The target is the conjugal transfer protein TraF from Gemella, and the sequence shown may be one domain of it.

Target sequence: MSFFDYIKDFPLITSEQAEEKINKKEELVLFVGKATCSFCLIFAPKLYSVAKKEGITVHFVNSEDFSDSTLSAFRTKYKIKTVPGLLVARNGETKVVCDSSLSEEDITNFIK

Starting binder, a 70-residue minibinder: ETALERLFRAALEPMRGKLEQGQNVMKPYRIAVNRLYNGYRRAGRLERFFRFMERIRREYPLFARVFDSN

Predicted structure:
């Protein structure tokens, strides 16, 4: 299966839309990544599996969308230093991990 | 292969020589990607963008540092 086969079910949003969700205190599980990154190709299948098993909606921001003018500022603000990035937001509080080696169990525990 | 994809490959080829000479190609790379992405986004064909870029990663291993940057 290709990278797109995993992310096609993740709603694609811009960094501005992601920040709007955080500011409105919506719950958000966000994957930041790109099809050219080998580590994203490792991470995406695991995240997809967790999302399906747990009934979680994962949103996707394409880090190769160079027309997303707020992406750099968003990544700096939320400390998304590398891709794949996984951000979880609840009630305006955020946590982030950038680690493609996380197991499905680790991803599940991070999202909970 | 689409005209957008052919143009993208044509843009990448001169960058290959520059990378071999140790030159930074990030600016022309971003321009090329942006043209491709916007073309497919306007056409409602983002599936094709993502599948093509995954192929590009495999076909152009010399660009690995460019692809894995950011």
């Amino acid at each position: 299966m290709s990278f797109f086969d995993y992310i096609k079910d993740f709603p694609l949003i811009t960094s501005e839309q992601a920040e709007e969700k955080i500011n409105k205190k919506e719950e958000l599980v966000l994957f930041v990544g790109k099809a050219t990154c080998s580590f994203c190709l490792i991470f995406a299948p695991k995240l997809y599996s967790v999302a399906k098993k747990e009934g979680i909606t994962v949103h996707f921001v394409n880090s190769e969308d160079f027309s997303d003018s707020t992406l750099s500022a968003f990544r700096t603000k939320y400390k998304i230093k590398t891709v794949p990035g996984l951000l979880v937001a609840r009630n305006g509080e955020t946590k982030v991990v950038c680690d493609s080696s996380l197991s499905e169990e680790d991803i599940t525990n991070f999202i909970k | 292969e689409t005209a957008l994809e052919r143009l993208f490959r044509a843009a990448l080829e001169p960058m290959r020589g520059k990378l071999e000479q140790g030159q930074n190609v990030m600016k022309p790379y971003r321009i090329a990607v942006n043209r491709l992405y916007n073309g497919y986004r306007r056409a409602g064909r983002l599936e094709r963008f993502f599948r093509f870029m995954e192929r590009i990663r495999r076909e152009y291993p010399l660009f690995a540092r460019v692809f894995d940057s950011n």

No experiment stands behind what follows: the structures and the rankings of binding alike are computational predictions.

What happens if two helix residues of the binder turn aromatic together, V33W in helix 2 and R57F in helix 3? The pair ranks far worse than the parent sequence, which here is the starting binder, and no reliable binding pose is predicted for it. In the parent sequence, V33 rests against target F66, while R57 lies against target T36 and hydrogen-bonds to that residue's backbone and to S38. Phenylalanine has no polar group in its side chain, so losing those hydrogen bonds probably contributes, though V33W may matter as well. The parent sequence is kept.

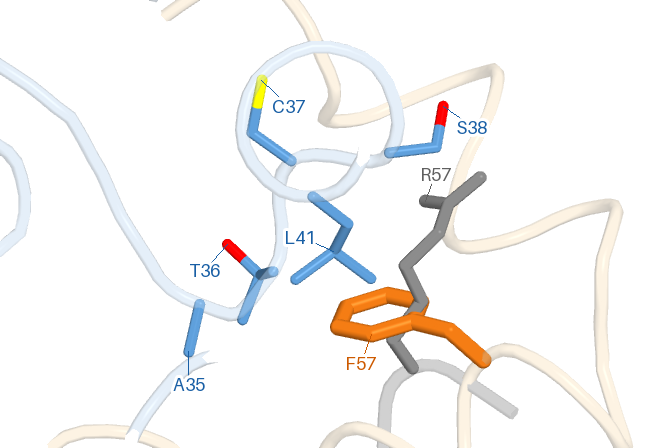
Close-up of R57F near target residues T36, S38 and L41, with the old side chain in gray, the new one in orange and the target in blue. Each close-up shows one of several predicted models, with close polar atoms joined by dashes; the discussion ignores those that don't recur across predictions.

Does R57F fare differently when its partner is E47P, also in helix 3? This double mutant is predicted to destabilize the complex strongly, again without a dependable pose. E47 touches target F4 in the parent sequence, and R57 makes the same T36 and S38 contacts as before. Proline fits poorly inside a helix, so E47P may disturb the helix that carries much of the interface. The two mutations arrive together, so their shares can't be separated, and neither is carried forward.

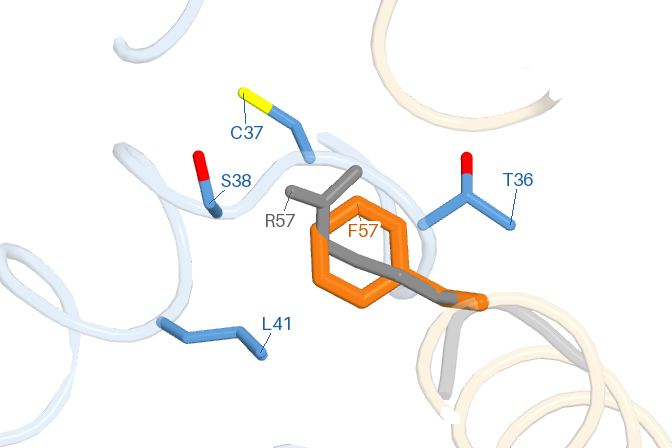
R57F laid onto the earlier design's pose, near target residues T36, C37 and S38.

Can glutamine serve at two places at once, as N34Q in helix 2 and F67Q in helix 4? The pair ranks worse than the parent sequence, a plain loss rather than a collapse. The new Q34 settles against target F66, where N34 has only slight contact with F66 and S67. At 67, the parent's phenylalanine lies on target T36 while its backbone hydrogen-bonds to K34; Q67 still reaches both residues, now with a hydrogen bond from its side chain. The contacts therefore look no poorer, and they don't explain the loss. The parent sequence stays in place.

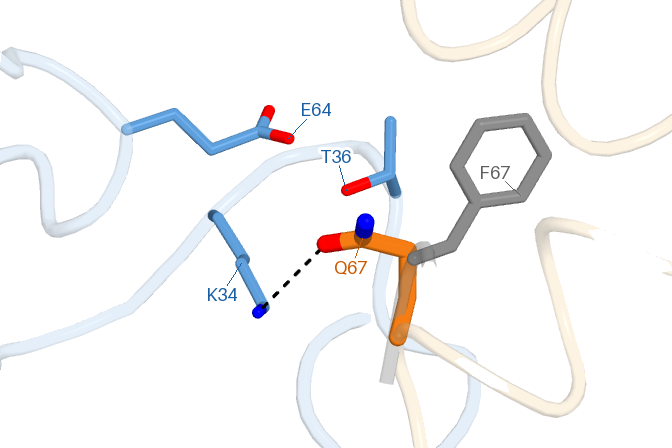
Close-up of F67Q beside target residues K34, T36 and E64.

What if the charges in helix 3 are reversed, with E54R and R57D? That is a large predicted loss, and the model no longer settles on a trustworthy pose. E54 sits against target S2, F3 and L41 and hydrogen-bonds to the backbone of F3, while R57 holds T36 and S38. Each mutation swaps a side chain for one of opposite charge, which likely upsets the polar contacts on this face. Which swap does more harm is unknown, and both are dropped.

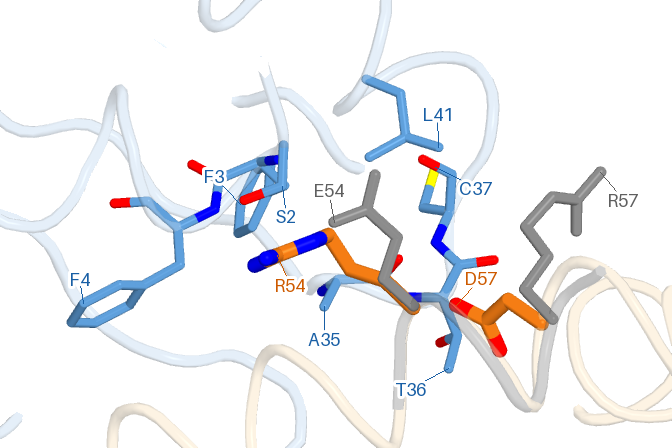
E54R and R57D laid onto the earlier design's pose, near target residues S2, F3, T36 and L41.

Could the binder do with less polarity at two contact points, through Y37S in helix 2 and E54L in helix 3? The combination ranks far worse, and its predicted pose can't be relied on. In the parent sequence, Y37 leans on target D65, and E54 hydrogen-bonds to the backbone of F3 besides touching S2 and L41. Serine is much smaller than tyrosine, and leucine's side chain can't hydrogen-bond, so both contacts probably weaken. The round can't say which matters more, and the parent sequence is unchanged.

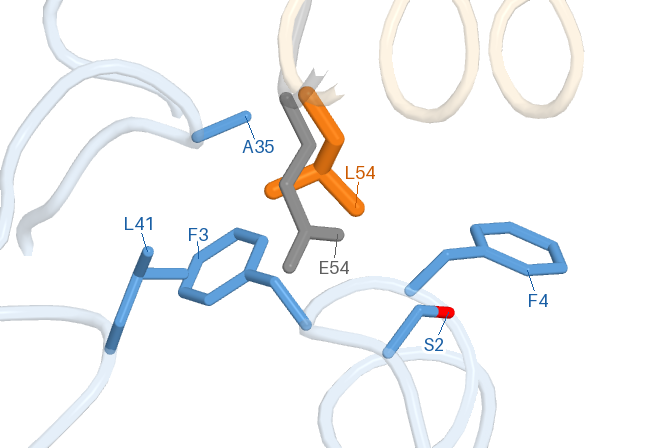
Close-up of E54L near target residues S2, F3 and L41.

Are conservative swaps tolerated, such as R30K in helix 2 with F50L in helix 3? Together they are predicted to destabilize the complex by a wide margin, with no pose worth trusting. R30 lies along target F66 and keeps its positive charge as lysine. F50 touches four target residues, F4, I7, F60 and N62. Leucine is still greasy but lacks the aromatic ring, so it may fill this mostly hydrophobic site less well. That is an inference, since R30K changes at the same time; the round leaves the parent sequence as it was.

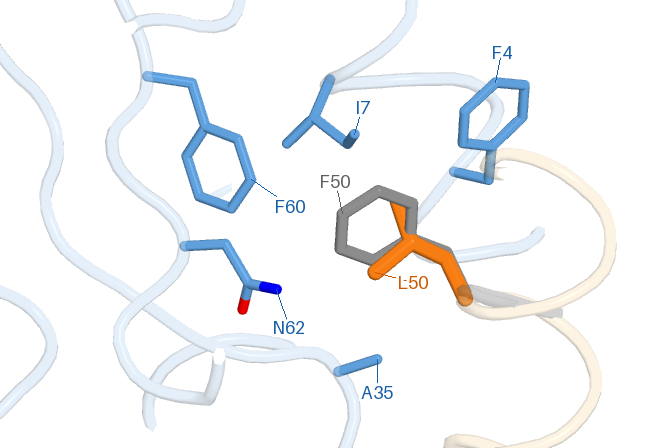
F50L laid onto the earlier design's pose, among target residues F4, I7, F60 and N62.

What does E54L do when paired with N70Q, in the loop at the binder's end? The pair ranks far worse, but this time the pose is clear enough to read. L54 keeps only its contact with target L41, losing S2, F3 and the hydrogen bond to the backbone of F3. Q70 keeps the parent's backbone hydrogen bond to R75. Elsewhere, N34 gains a hydrogen bond to the backbone of S67 and F50 reaches F3, while R51 lets go of F4. The lost glutamate contacts are the likeliest reason, because leucine can't replace their hydrogen bond. Neither mutation is kept.

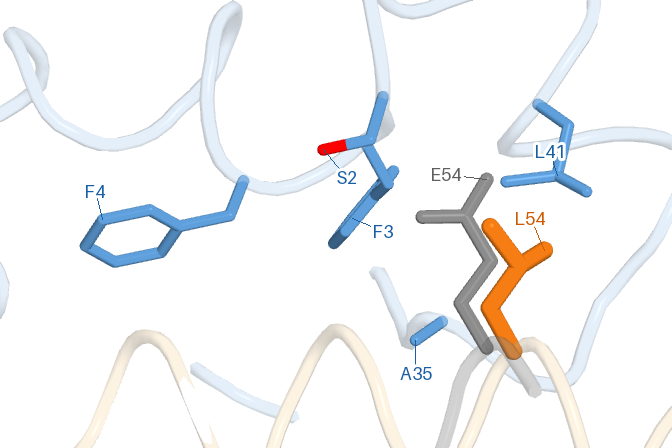
Close-up of E54L, in the variant that also carries N70Q, near target residues S2, F3 and L41.

Would small adjustments in helix 4 help, with F67Y adding a hydroxyl and D68E lengthening an acid? The pair ranks worse than the parent sequence. Y67 keeps the backbone hydrogen bond to target K34 but leaves T36. E68 goes from slight contact to touching C37 and F39, with hydrogen bonds to S38 and, through its backbone, K34. N34 and S69 gain contacts too. On paper the interface grows, so the contact list doesn't account for the loss, a reminder that more contacts need not mean a better prediction. The parent sequence remains the reference.

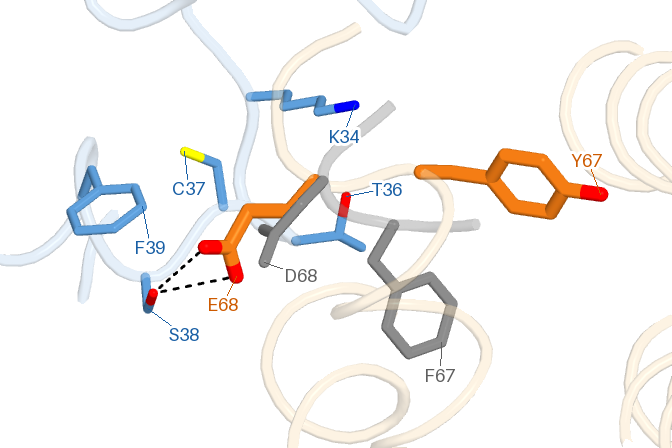
Close-up of F67Y and D68E near target residues K34, T36, C37, S38 and F39.

Can charged residues replace two aromatic ones, Y29K in helix 2 and F67D in helix 4? This is a large predicted loss, and the pose becomes unreliable. Y29 hydrogen-bonds to target E64 in the parent sequence, and F67 rests on T36. Aspartate is small and charged, so it probably can't stand in for the phenylalanine ring against T36. Lysine could still suit the acidic E64 by charge, but the paired test leaves its effect open. Both positions go back to their parent residues.

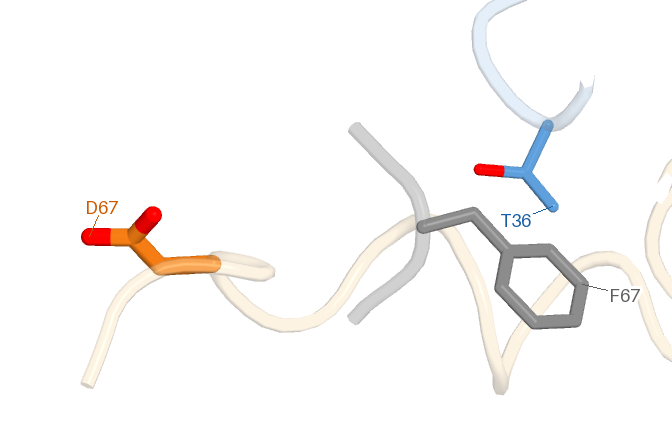
F67D laid onto the earlier design's pose, beside target residue T36.

What if a residue away from the target changes together with one at its edge, as R41L in helix 2 and E47V in helix 3? The double mutant ranks far worse, with no firm pose. R41 has no lasting contact with the target, and E47 touches only F4. Such modest contacts don't explain so large a drop, and the cause may lie in the binder itself. The parent sequence goes on without either mutation.

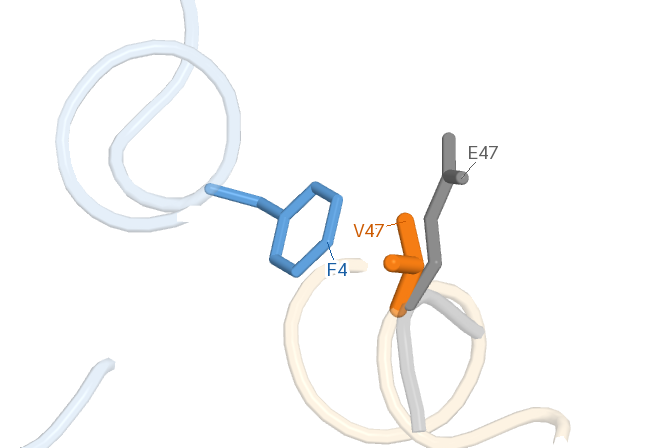
E47V laid onto the earlier design's pose, beside target residue F4.

How does the interface take two new arginines, V33R in helix 2 and F50R in helix 3? They are predicted to destabilize the complex severely, and no pose can be trusted. V33 sits against target F66, and F50 lies among F4, I7, F60 and N62. A positive charge is a poor match for such hydrophobic surroundings, which is the probable reason here, although the two sites can't be told apart. The parent sequence keeps its valine and phenylalanine.

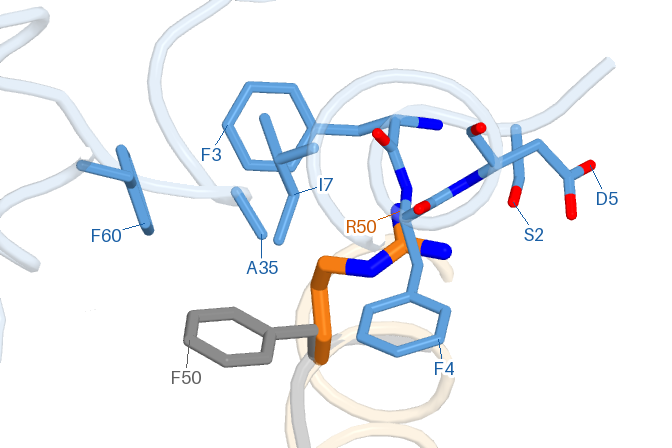
F50R laid onto the earlier design's pose, near target residues F4, I7 and F60.

Might greasier side chains suit the rim, with E47M in helix 3 and N70L in the end loop? The result ranks far worse, once more without a dependable pose. E47 touches target F4, and N70 hydrogen-bonds to R75 through its backbone, a contact that a new side chain doesn't remove directly. The contacts therefore give no clear reason for the loss. Neither mutation enters the parent sequence.

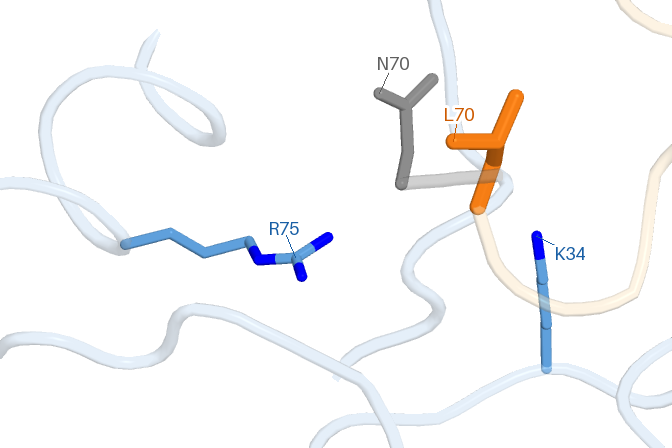
Close-up of N70L near target residues K34 and R75.

What comes of adding bulk near the end of the chain, with A64F in helix 4 and S69R in the loop after it? The pair ranks better than the parent sequence, a plain predicted gain. A64 has no lasting target contact, whereas F64 rests on T36, taking over from F67, which leaves it. S69 only grazes K34; R69 lies against F39 and T82, and its backbone pairs with that of V83. Y29, N34 and D68 gain contacts as well. The larger side chains probably cover more of the target, though the credit can't be divided. Both mutations are carried forward, making a new parent sequence.

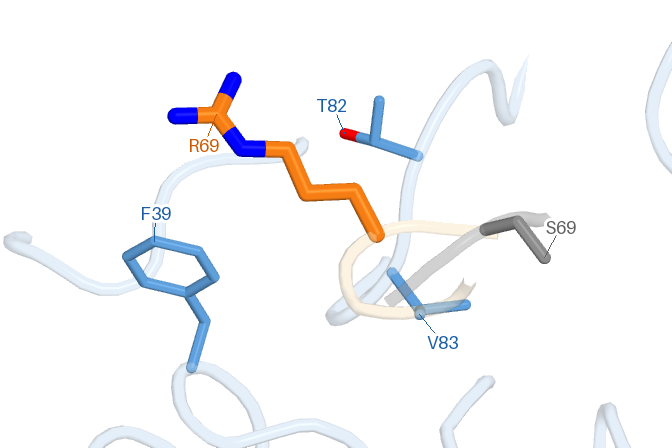
Close-up of S69R near target residues F39, T82 and V83, with the old binder laid onto the new pose.

With those two in place, can the polar residues at 34 and 70 be exchanged, as N34T in helix 2 and N70Q in the end loop? This version ranks better again. Oddly, T34 gives up contact: N34 rests on target F66 and hydrogen-bonds to the backbone of S67, while T34 only brushes both. At 70, the backbone hydrogen bond moves from R75 to K34. The contacts don't explain the gain, and it belongs to the pair. N34T and N70Q join A64F and S69R in the parent sequence.

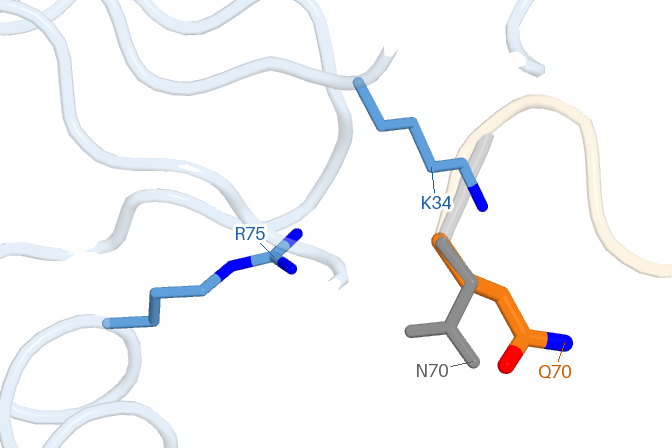
Close-up of N70Q near target residues K34 and R75.

Does the new phenylalanine matter, if F64A restores the original alanine while D68E alters its neighbor in helix 4? The double mutant ranks far worse. A64 loses the contact with target T36. E68 keeps C37 and the hydrogen bond to the backbone of S38, but drops F39 and a second hydrogen bond to S38. R69 also loses F39, T82 and its backbone pairing with V83. Alanine is too small to replace the aromatic ring, a likely part of the loss, but D68E may share the blame. The parent sequence holds on to F64 and D68.

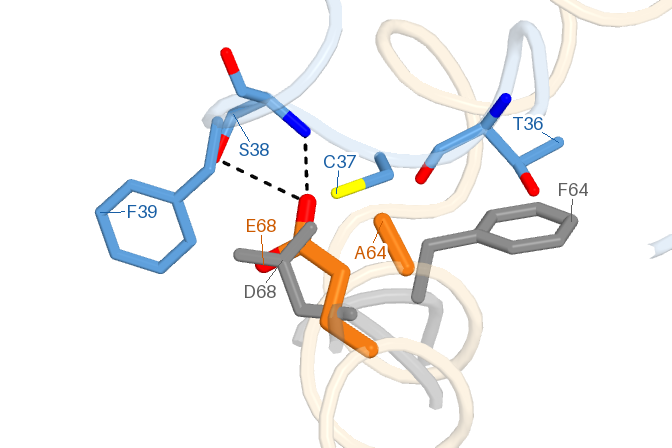
Close-up of F64A and D68E near target residues T36, C37, S38 and F39.

And if V33F enlarges a contact in helix 2 while R69L removes the charge from the end loop? Together they bring a large predicted loss, and the pose is no longer reliable. V33 lies against target F66; R69 covers F39 and T82 and pairs with V83 through its backbone. Leucine is shorter than arginine and may cover less of that surface, but V33F could equally be at fault. Both mutations are left out.

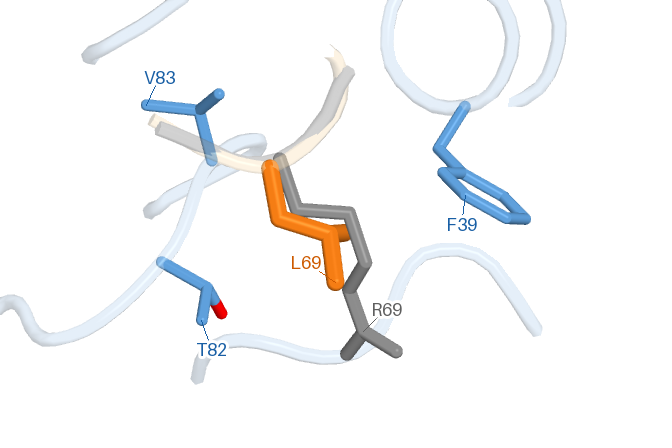
Close-up of R69L near target residues F39, T82 and V83.

Do positive charges placed away from the target make a difference, with E20R in helix 1 and M26K in helix 2? The variant ranks about level with the parent sequence. Neither position has a lasting target contact before or after, which fits the lack of effect; the only contact gained is between F50 and target F3. With nothing to favor the change, the parent sequence stands.

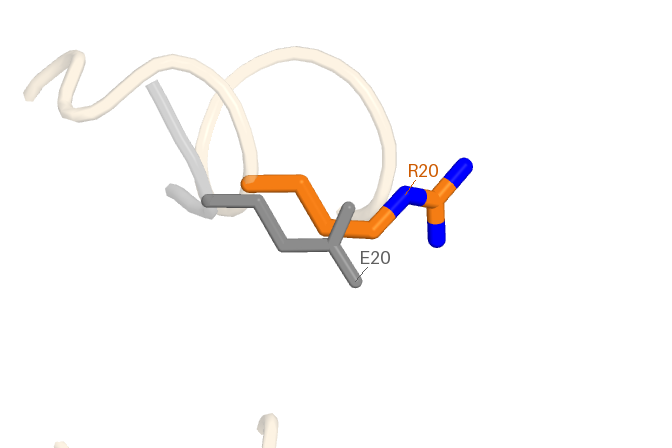
Close-up of E20R, with no target residue close enough to be drawn.

The best design overall is therefore the parent sequence carrying A64F, S69R, N34T and N70Q, which ranks far better than the starting binder.

Final binder: ETALERLFRAALEPMRGKLEQGQNVMKPYRIAVTRLYNGYRRAGRLERFFRFMERIRREYPLFFRVFDRQ

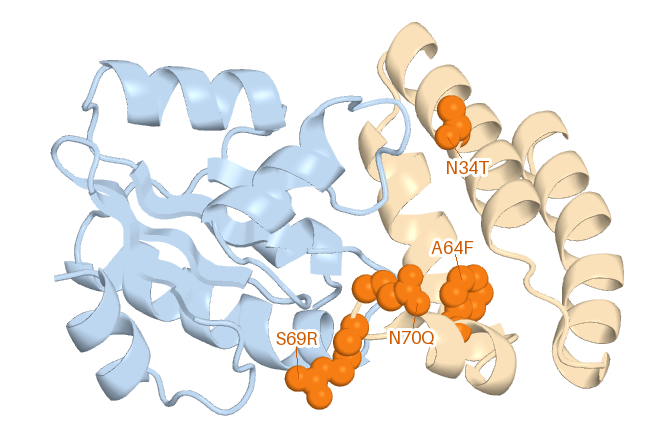
The whole final complex, with the target in pale blue, the binder in pale orange and the side chains that differ from the start as orange spheres.

What does this target want from a binder? The predictions favor an aromatic residue at 50, set among target F4, I7, F60 and N62, where both leucine and arginine come with large losses. They favor glutamate at 54, beside F3, and arginine at 57, against T36; every replacement tried at either site ranks far worse. Valine at 33, facing F66, looks best left alone, since tryptophan, arginine and phenylalanine all accompany heavy losses. Near the end of the chain, the predictions favor phenylalanine at 64 and 67, aspartate at 68 and arginine at 69, around T36 to F39 and T82. What to avoid is charge in the hydrophobic site, loss of the polar contacts in helix 3, and proline within that helix. Every round changes two residues, so these are leanings for each position, not proofs.